# Nanobody variants against a Verrucomicrobiae plasmid stabilization protein

Target, a plasmid stabilization protein from Verrucomicrobiae: MTYEFHPAAEQEYADAAHWYEDQVEGLGGRFAAAIGQAVMSILKEPGRFQHLGDGLRVFRLNRWPYKLYYGYDQGGSHIRIVCVMHQKRQPEYWMERLRR

Starting nanobody, numbered sequentially along the chain: QVQLVESGGGSAQPGGSLRLSCAVSGSNFSINSLGWFRQAPGKQRELVARIGSSGDSTNYADSVKGRFTISRDNGWNTVYLQSNSLKPEDSAVYYCNVIGWDLERGLSTFYWGQGTQVTVSS

The predicted pose of the binder on its target:
Amino acid sequence: MTYEFHPAAEQEYADAAHWYEDQVEGLGGRFAAAIGQAVMSILKEPGRFQHLGDGLRVFRLNRWPYKLYYGYDQGGSHIRIVCVMHQKRQPEYWMERLRR
Amino acid sequence: QVQLVESGGGSAQPGGSLRLSCAVSGSNFSINSLGWFRQAPGKQRELVARIGSSGDSTNYADSVKGRFTISRDNGWNTVYLQSNSLKPEDSAVYYCNVIGWDLERGLSTFYWGQGTQVTVSS
């Protein structure tokens, strides 16, 4: 099983992690660890999490106000993380990332 | 697994310049972002500047905008903070921090260096 981050999704999680660290010392590290755990869970069982149609799925982080949207075709061998999204945002701003 | 070593700190007079470097080493590690933080005695650690995996993804604290510039080499071997027009309030220990992935262990990482002291005389 292989994976990649869309460049915009990579920037989103890095910005969030540094923002959390700026708010409270150590909090950025805890956020980054939670994202890593989420990616590991997706890679282990990529078909387990809520399917939204057309191979798009969502992983909801426990205890953090963030979701990971990822592309996975059932039976496939590749995962594409397309968004690291704060739960109060709406998905329309990243939908065009699905075309890559 | 990742080691970060800051250098380039030292003493400066007001209006002077220092170039801080963060040397990044390690195996099986992808860097997604690096931030420079600083901490003065008795104060909370604060973000100074960050740079993402694309060279255009930079951000600066308001207190250093126009005076400090963050940059990196293509391989993330070294990240720089060019610190110009230094003021006494810039005196602090400067730390670099990276966010990345340990691909062998499937872990995201959030590593800190040991820090380099910047002292600007009053």
């Amino acid at each position: 099983m292989t994976y990649e981050f869309h460049p915009a999704a990579e920037q989103e999680y890095a910005d969030a992690a540094h923002w959390y660290e700026d708010q409270v010392e150590g909090l950025g590290g805890r956020f980054a660890a939670a994202i890593g755990q989420a990616v590991m869970s997706i890679l282990k069982e990529p078909g387990r999490f809520q399917h939204l149609g057309d191979g798009l799925r969502v992983f909801r982080l426990n205890r953090w106000p963030y979701k990971l949207y990822y592309g996975y075709d059932q039976g496939g061998s590749h995962i594409r993380i397309v968004c690291v999204m704060h739960q109060k945002r709406q998905p329309e701003y990243w939908m065009e990332r699905l075309r890559r | 697994q990742v080691q970060l070593v800051e250098s380039g700190g030292g003493s400066a007079q007001p209006g002077g310049s220092l170039r801080l470097s963060c040397a990044v080493s390690g195996s099986n590690f992808s860097i997604n972002s690096l931030g420079w933080f600083r901490q003065a005695p008795g104060k909370q650690r604060e973000l100074v500047a960050r740079i993402g995996s694309s060279g255009d993804s930079t951000n600066y604290a308001d207190s250093v905008k126009g005076r400090f510039t963050i940059s990196r080499d293509n391989g993330w071997n070294t990240v720089y903070l060019q610190s110009n027009s230094l003021k006494p309030e810039d005196s602090a220990v400067y730390y670099c921090n990276v966010i990345g992935w340990d691909l062998e262990r499937g872990l995201s990482t959030f590593y800190w260096g040991q820090g380099t002291q910047v002292t600007v005389s009053s």

All structures and outcomes here are model predictions, untested by experiment.

## CDR1, CDR2 and the flanks of CDR3

The first variant was S30N + T109G. Binder S30, in CDR1, had no stable contact, and T109, in CDR3, only grazed target A32. The pair was predicted to be helpful and became the baseline. N30 remained out of contact, G109 grazed target Y13, and binder W101 gained packing against target Y3. Glycine may have let the loop settle differently, but neither substitution was tested alone.

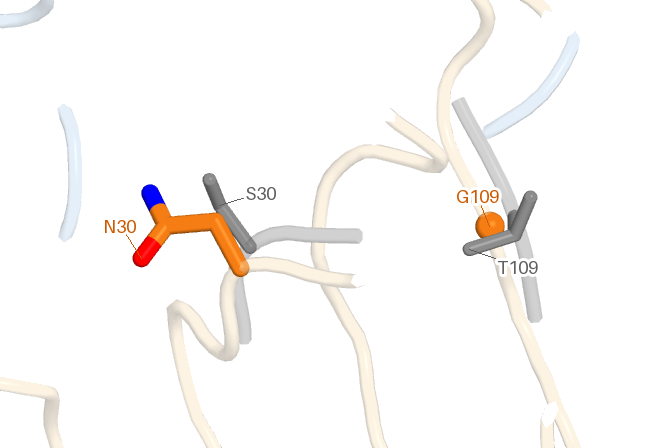
T109G and S30N, with no target residue near enough to draw; close-ups show old side chains in gray, new ones in orange and target residues in blue. In every panel, a dashed line is a polar contact in that particular model; the text goes by what most predictions agree on, which may be fewer bonds.

S53D changed a CDR2 serine that hydrogen-bonded to target E10. It was predicted to be harmless, with no real gain, and the baseline stayed. D53 gave up the bond and only brushed target Q11, suggesting that the bond mattered little in this pose.

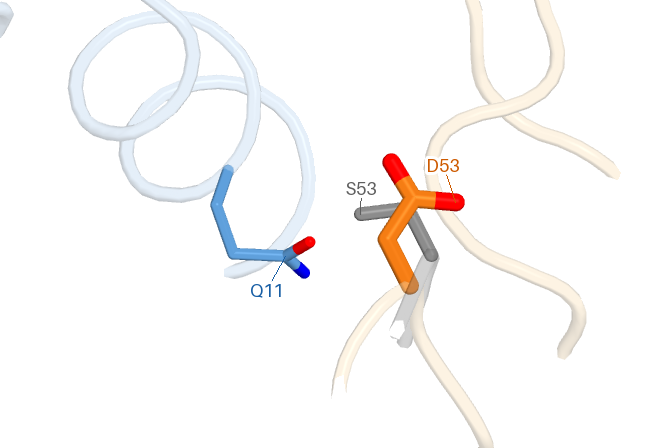
S53D with target Q11, the old binder overlaid on the new pose.

In N32D + N59H + G109S, CDR1 residue N32 had packed against and hydrogen-bonded to target E10. Binder N59 had lightly touched target Q11 and D15, and G109 target Y13. The combination was predicted to be harmful and was dropped. D32 packed against E10 and Y13 but brought two negative charges together, a plausible cause. H59 and S109 made no lasting contact.

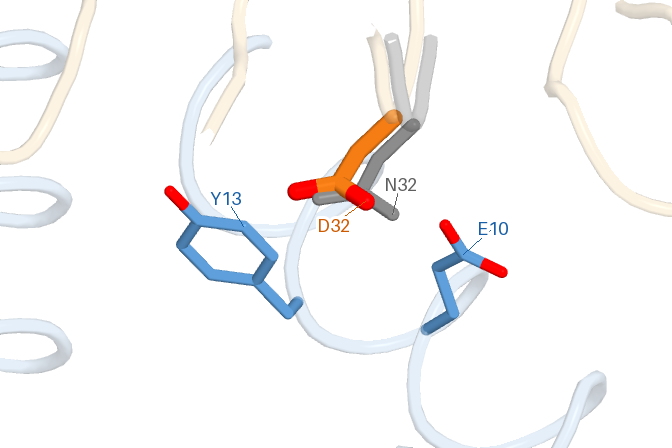
N32D with target E10 and Y13.

N97S shortened a residue at the base of CDR3 that hydrogen-bonded to target H18. The prediction was that this was harmful. S97 scarcely reached H18, probably being too short to keep the bond. Binder F110 traded target A32 for A17, and a new salt bridge from binder R45 to target E21 did not compensate.

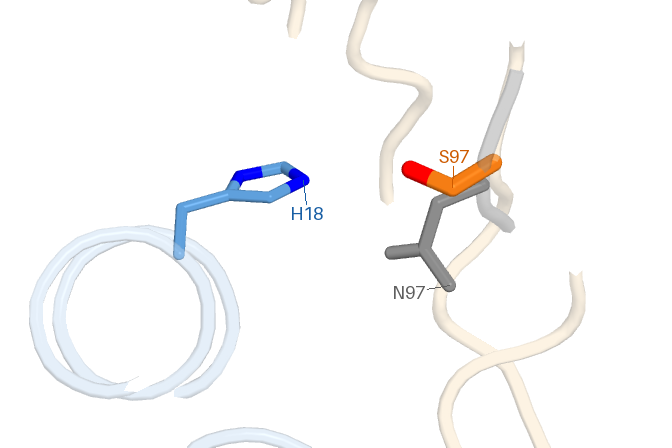
N97S with target H18.

S57R + L107S + F110L altered three binder contacts: S57 bonded to and packed against target Q11, L107 rested on target M40, and F110 covered target E21, G28, G29 and A32. This variant was also predicted to be harmful. R57 only skimmed target A8 and Q11, S107 lost contact, and L110 kept only G28. Binder S108 gained a bond to the backbone of target G36, while W101 left target Y3. The overall loss of packing was a likely cause.

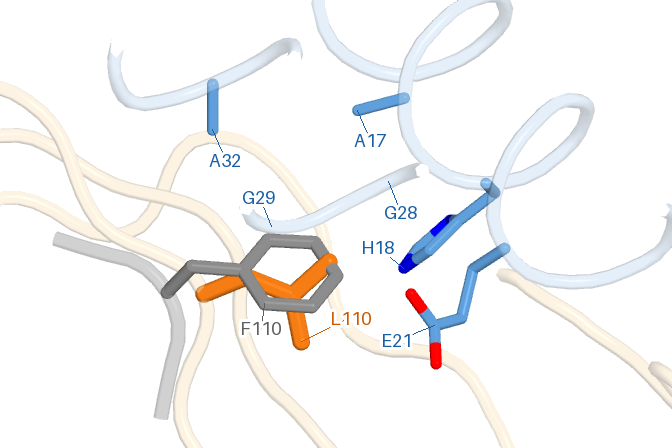
F110L with target A17, H18, E21, G28, G29 and A32.

N32H replaced the CDR1 asparagine lying against target E10. It was predicted to be strongly helpful and became the baseline. H32 hydrogen-bonded to target Y3 and E10 and packed against both, as well as target F5. An imidazole offers polar nitrogens and a flat ring, which likely suited this mix of acidic and aromatic neighbors.

The pose also shifted. Binder R50 gained packing on target A14 and a bond to H18, and binder W101 bonded to target Y13. Framework residues F37, R45 and L47 lost contacts with target E21, E25 and D22, respectively, which suggested that these were dispensable.

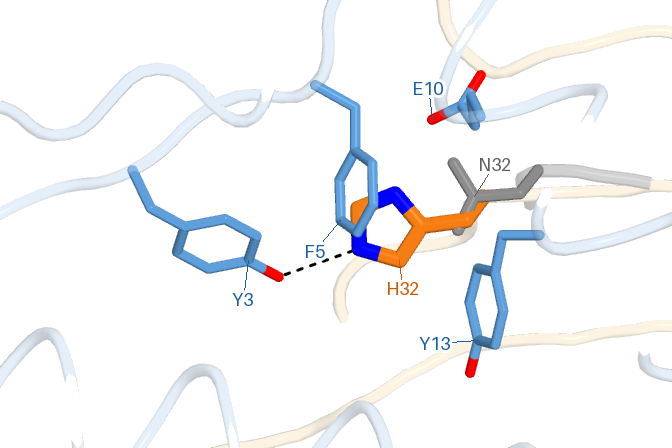
N32H with target Y3, F5, E10 and Y13.

## The target's helical face

R50G + F110L came next. CDR2 residue R50 had packed on target A14, formed a salt bridge with D15 and hydrogen-bonded to H18. Binder F110 had spanned target A17, H18, E21, G28 and G29. The pair was predicted to be very harmful. G50 hardly touched H18, and L110 kept only E21, G28 and G29, although binder S33, F37 and L47 picked up some packing. Removing the arginine's reach and charge was probably costly, though its effect was not isolated.

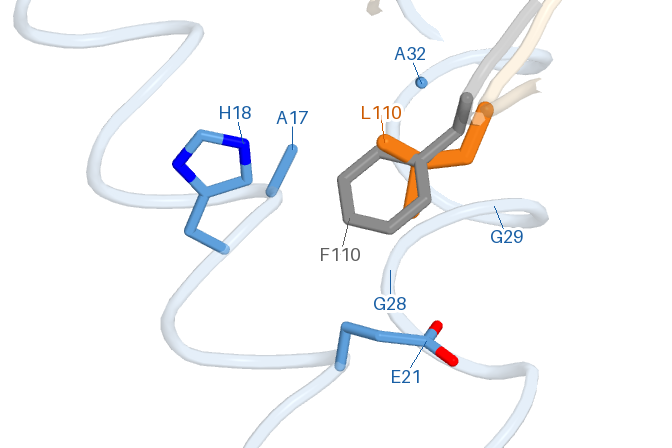
F110L with target A17, H18, E21, G28, G29 and A32.

L103M + S108R changed two CDR3 residues that packed against target Y3 and A33, respectively. The predicted effect was severely harmful. M103 only grazed target M40, and R108 target G29 and A33. Binder W101 lost its bond to target Y13 and its packing on I35, so the longer side chains may have unsettled the loop.

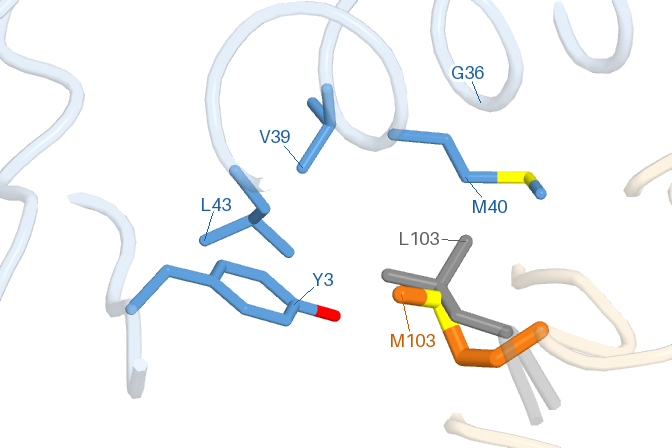
L103M with target Y3, G36, V39, M40 and L43.

S108I changed only the serine resting on target A33, and was predicted to be harmful. I108 packed more widely, against target Y13, A32, I35 and G36, and binder R50, F110 and W112 also gained packing. However, the hydrogen bonds from binder H32 to target E10 and from binder W101 to target Y13 disappeared. As with arginine, extra bulk here seemed to disturb better interactions nearby.

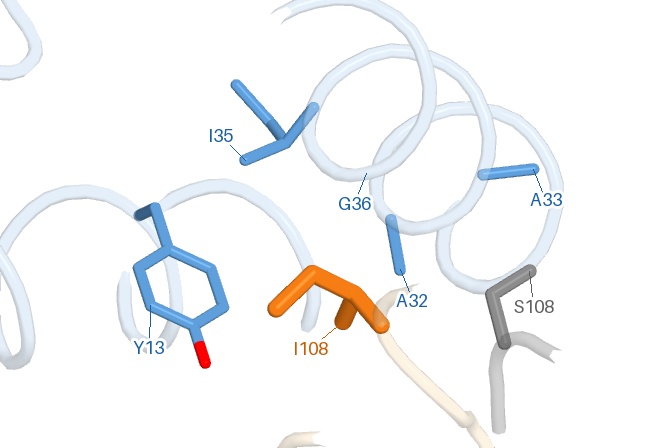
S108I with target Y13, A32, A33, I35 and G36.

## Around the target's aromatic patch

H32L + I99Q + W101L replaced three central binder residues. H32 had engaged target Y3, F5 and E10, and I99 had packed on target Y13 and A14. W101 had covered target Y3, F5, Y13, I35, G36 and V39 while bonding to Y13. Together the substitutions were predicted to be highly harmful. L32 packed on F5, E10 and Y13 without hydrogen bonds, Q99 kept only A14, and L101 only Y3. Losing both rings and making position 99 polar probably left this largely hydrophobic surface poorly covered.

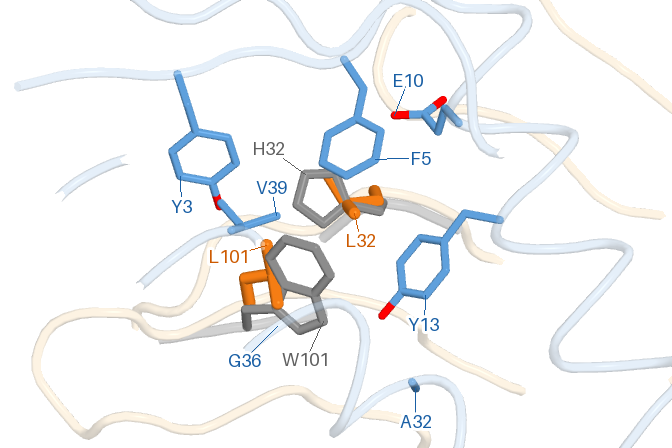
W101L and H32L with target Y3, F5, E10, Y13, A32, G36 and V39.

H32K + G52K put lysines in place of the same histidine and a CDR2 glycine that just touched target E10. This was predicted to be very harmful. K32 formed a salt bridge with target E10 and K52 another with target D15, but the pose shifted. Position 32 lost target Y3 and F5, binder S53 lost its bonds to E10, and binder R50 left target A14. Complementary charge apparently could not replace the earlier fit.

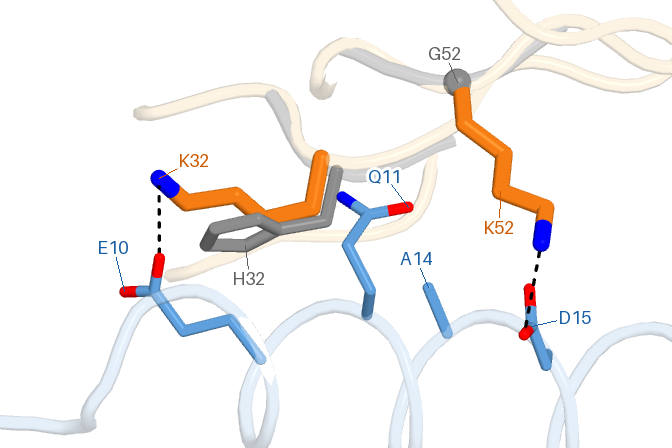
H32K and G52K with target E10, Q11, A14 and D15, the old binder overlaid on the new pose.

N30P + W101F changed an asparagine that grazed target Y3 and the tryptophan covering the aromatic patch. The pair was predicted to be harmless but no improvement, and was not kept. P30 still grazed Y3. F101 held target Y3, Y13, G36 and V39, giving up F5, I35 and the hydrogen bond, while binder I99 gained target H18. A smaller aromatic ring seemed sufficient.

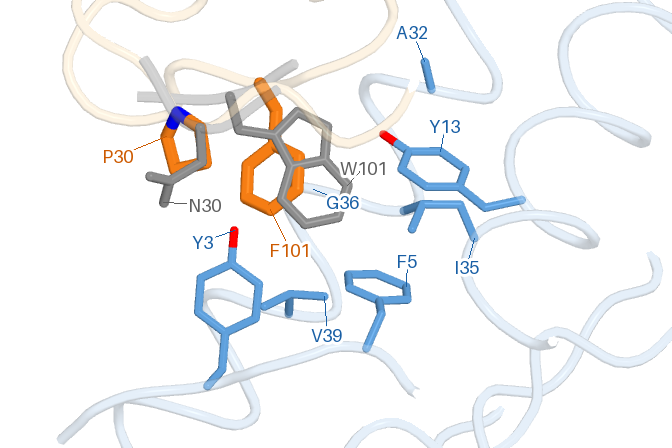
W101F and N30P with target Y3, F5, Y13, A32, I35, G36 and V39.

## CDR3 and the CDR2 edge

F110I replaced the ring spanning target A17, H18, E21, G28 and G29. Alone it was predicted to be harmless, leaving the baseline unchanged. I110 packed only on E21 and G29, but binder I99 took up H18, perhaps offsetting the loss.

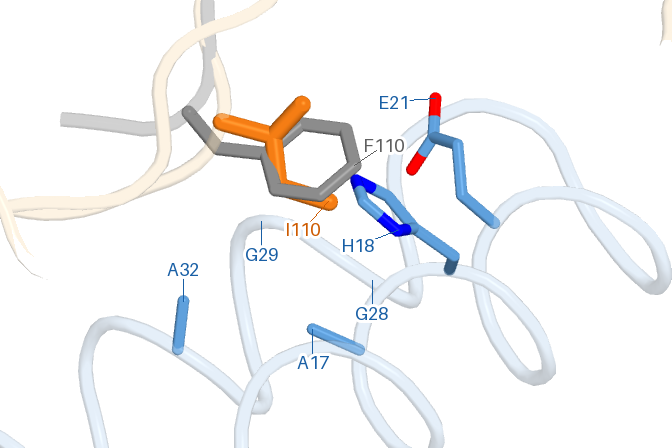
F110I with target A17, H18, E21, G28, G29 and A32.

W101F + R105P + F110I combined those two ring replacements with a change at binder R105, which had no stable contact. The combination was predicted to be helpful and became the baseline. F101 packed on target Y3, Y13, G36 and V39, and I110 on target A17, E21, G28 and G29. Binder I99 gained target A17 and H18, and the backbone of binder G100 bonded to target Y13, while binder L103 and S108 lost their packing. P105 stayed out of contact. Proline may have stiffened the loop in a favorable shape, but its contribution was not separated from the others.

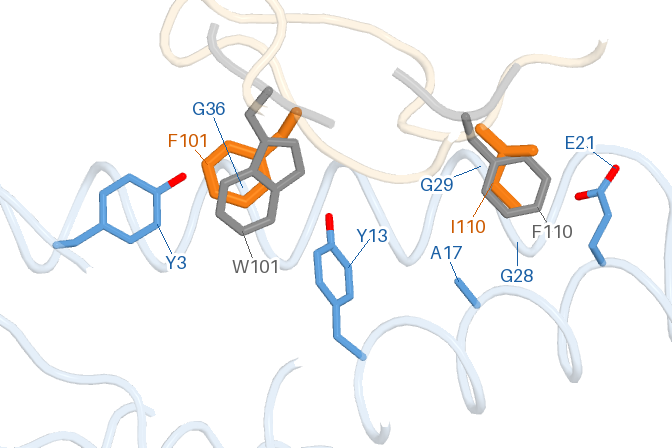
W101F and F110I with target Y3, Y13, A17, E21, G28, G29 and G36.

G100S added a side chain to the glycine whose backbone bonded to target Y13. Small as it was, the substitution was predicted to be severely harmful. S100 lost the bond and only brushed Y13. The loop probably needed a close approach or backbone angles that glycine allows most easily.

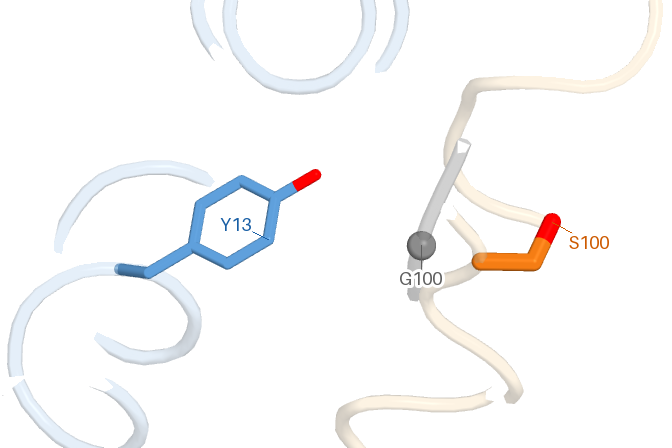
G100S with target Y13.

I99V + L103F + G109L reworked CDR3. Binder I99 had packed on target Y13, A14, A17 and H18, L103 had grazed target M40, and G109 had formed a backbone-to-backbone hydrogen bond with target G29. The result was predicted to be very harmful. F103 gained packing on target Y3, V39 and M40, and L109 on target A32 and A33. However, V99 lost A14 and A17, and the backbone bond vanished. These losses likely outweighed the added hydrophobic contact.

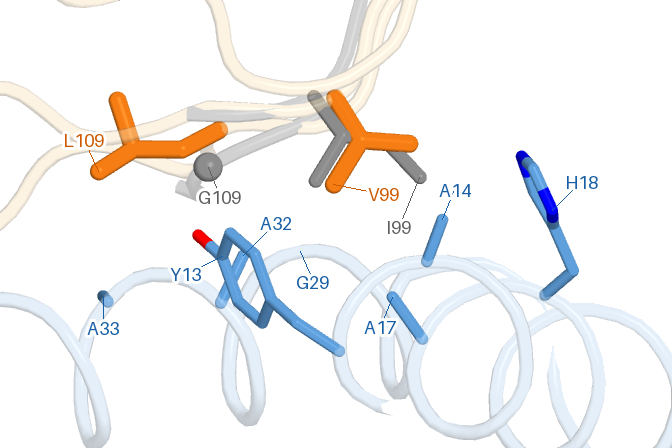
I99V and G109L with target Y13, A14, A17, H18, G29, A32 and A33.

S57T added a methyl group to the CDR2 serine bonded to target Q11. It was predicted to be harmless, without benefit, and was not carried forward. T57 only skimmed target P7 and Q11, so the lost bond appeared to be of minor importance.

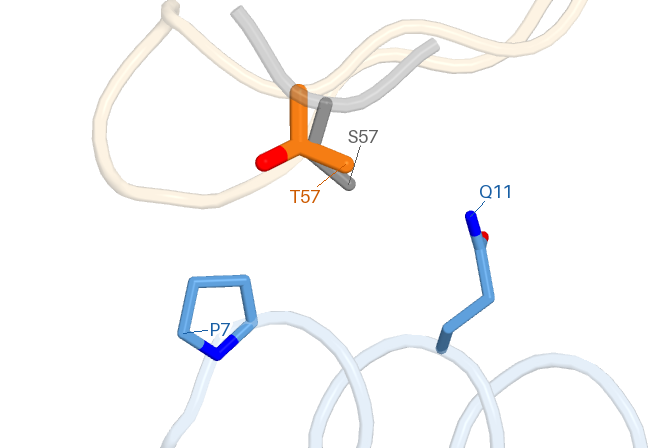
S57T with target P7 and Q11.

## What the target favors

The best design carried S30N + N32H + W101F + R105P + T109G + F110I. It was predicted to be far better than the start, with a confidently modelled interface.

Final nanobody: QVQLVESGGGSAQPGGSLRLSCAVSGSNFNIHSLGWFRQAPGKQRELVARIGSSGDSTNYADSVKGRFTISRDNGWNTVYLQSNSLKPEDSAVYYCNVIGFDLEPGLSGIYWGQGTQVTVSS

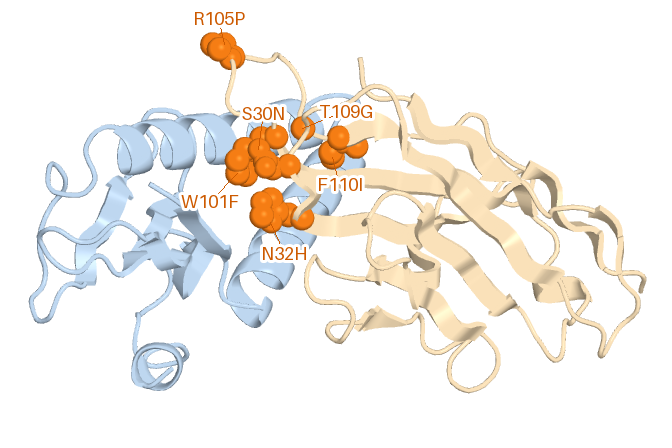
The final complex, with the target in pale blue, the binder in pale orange and side chains that differ from the start as orange spheres.

The predictions favored histidine at binder position 32, joining target E10 to the aromatic Y3 and F5. They favored an aromatic ring at 101, against target Y3, Y13, G36 and V39, and isoleucine at 99, across target Y13, A14, A17 and H18. Position 110 accepted phenylalanine or isoleucine. The favored polar anchors were binder R50, reaching target D15 and H18, and binder N97, bonding to H18. Glycines at binder positions 100 and 109 brought the backbone within bonding distance of target Y13 and G29, while CDR2 positions 53 and 57 tolerated small changes.

The predictions argued against a side chain at 100, bulk at 108 and shortening 97 to serine. On the weaker evidence of combined substitutions, they also disfavored aspartate, lysine or leucine at 32, glycine at 50, and leucine at 101 or 110. Extra salt bridges or hydrophobic packing did not help the modelled complex when they came at the expense of these central contacts.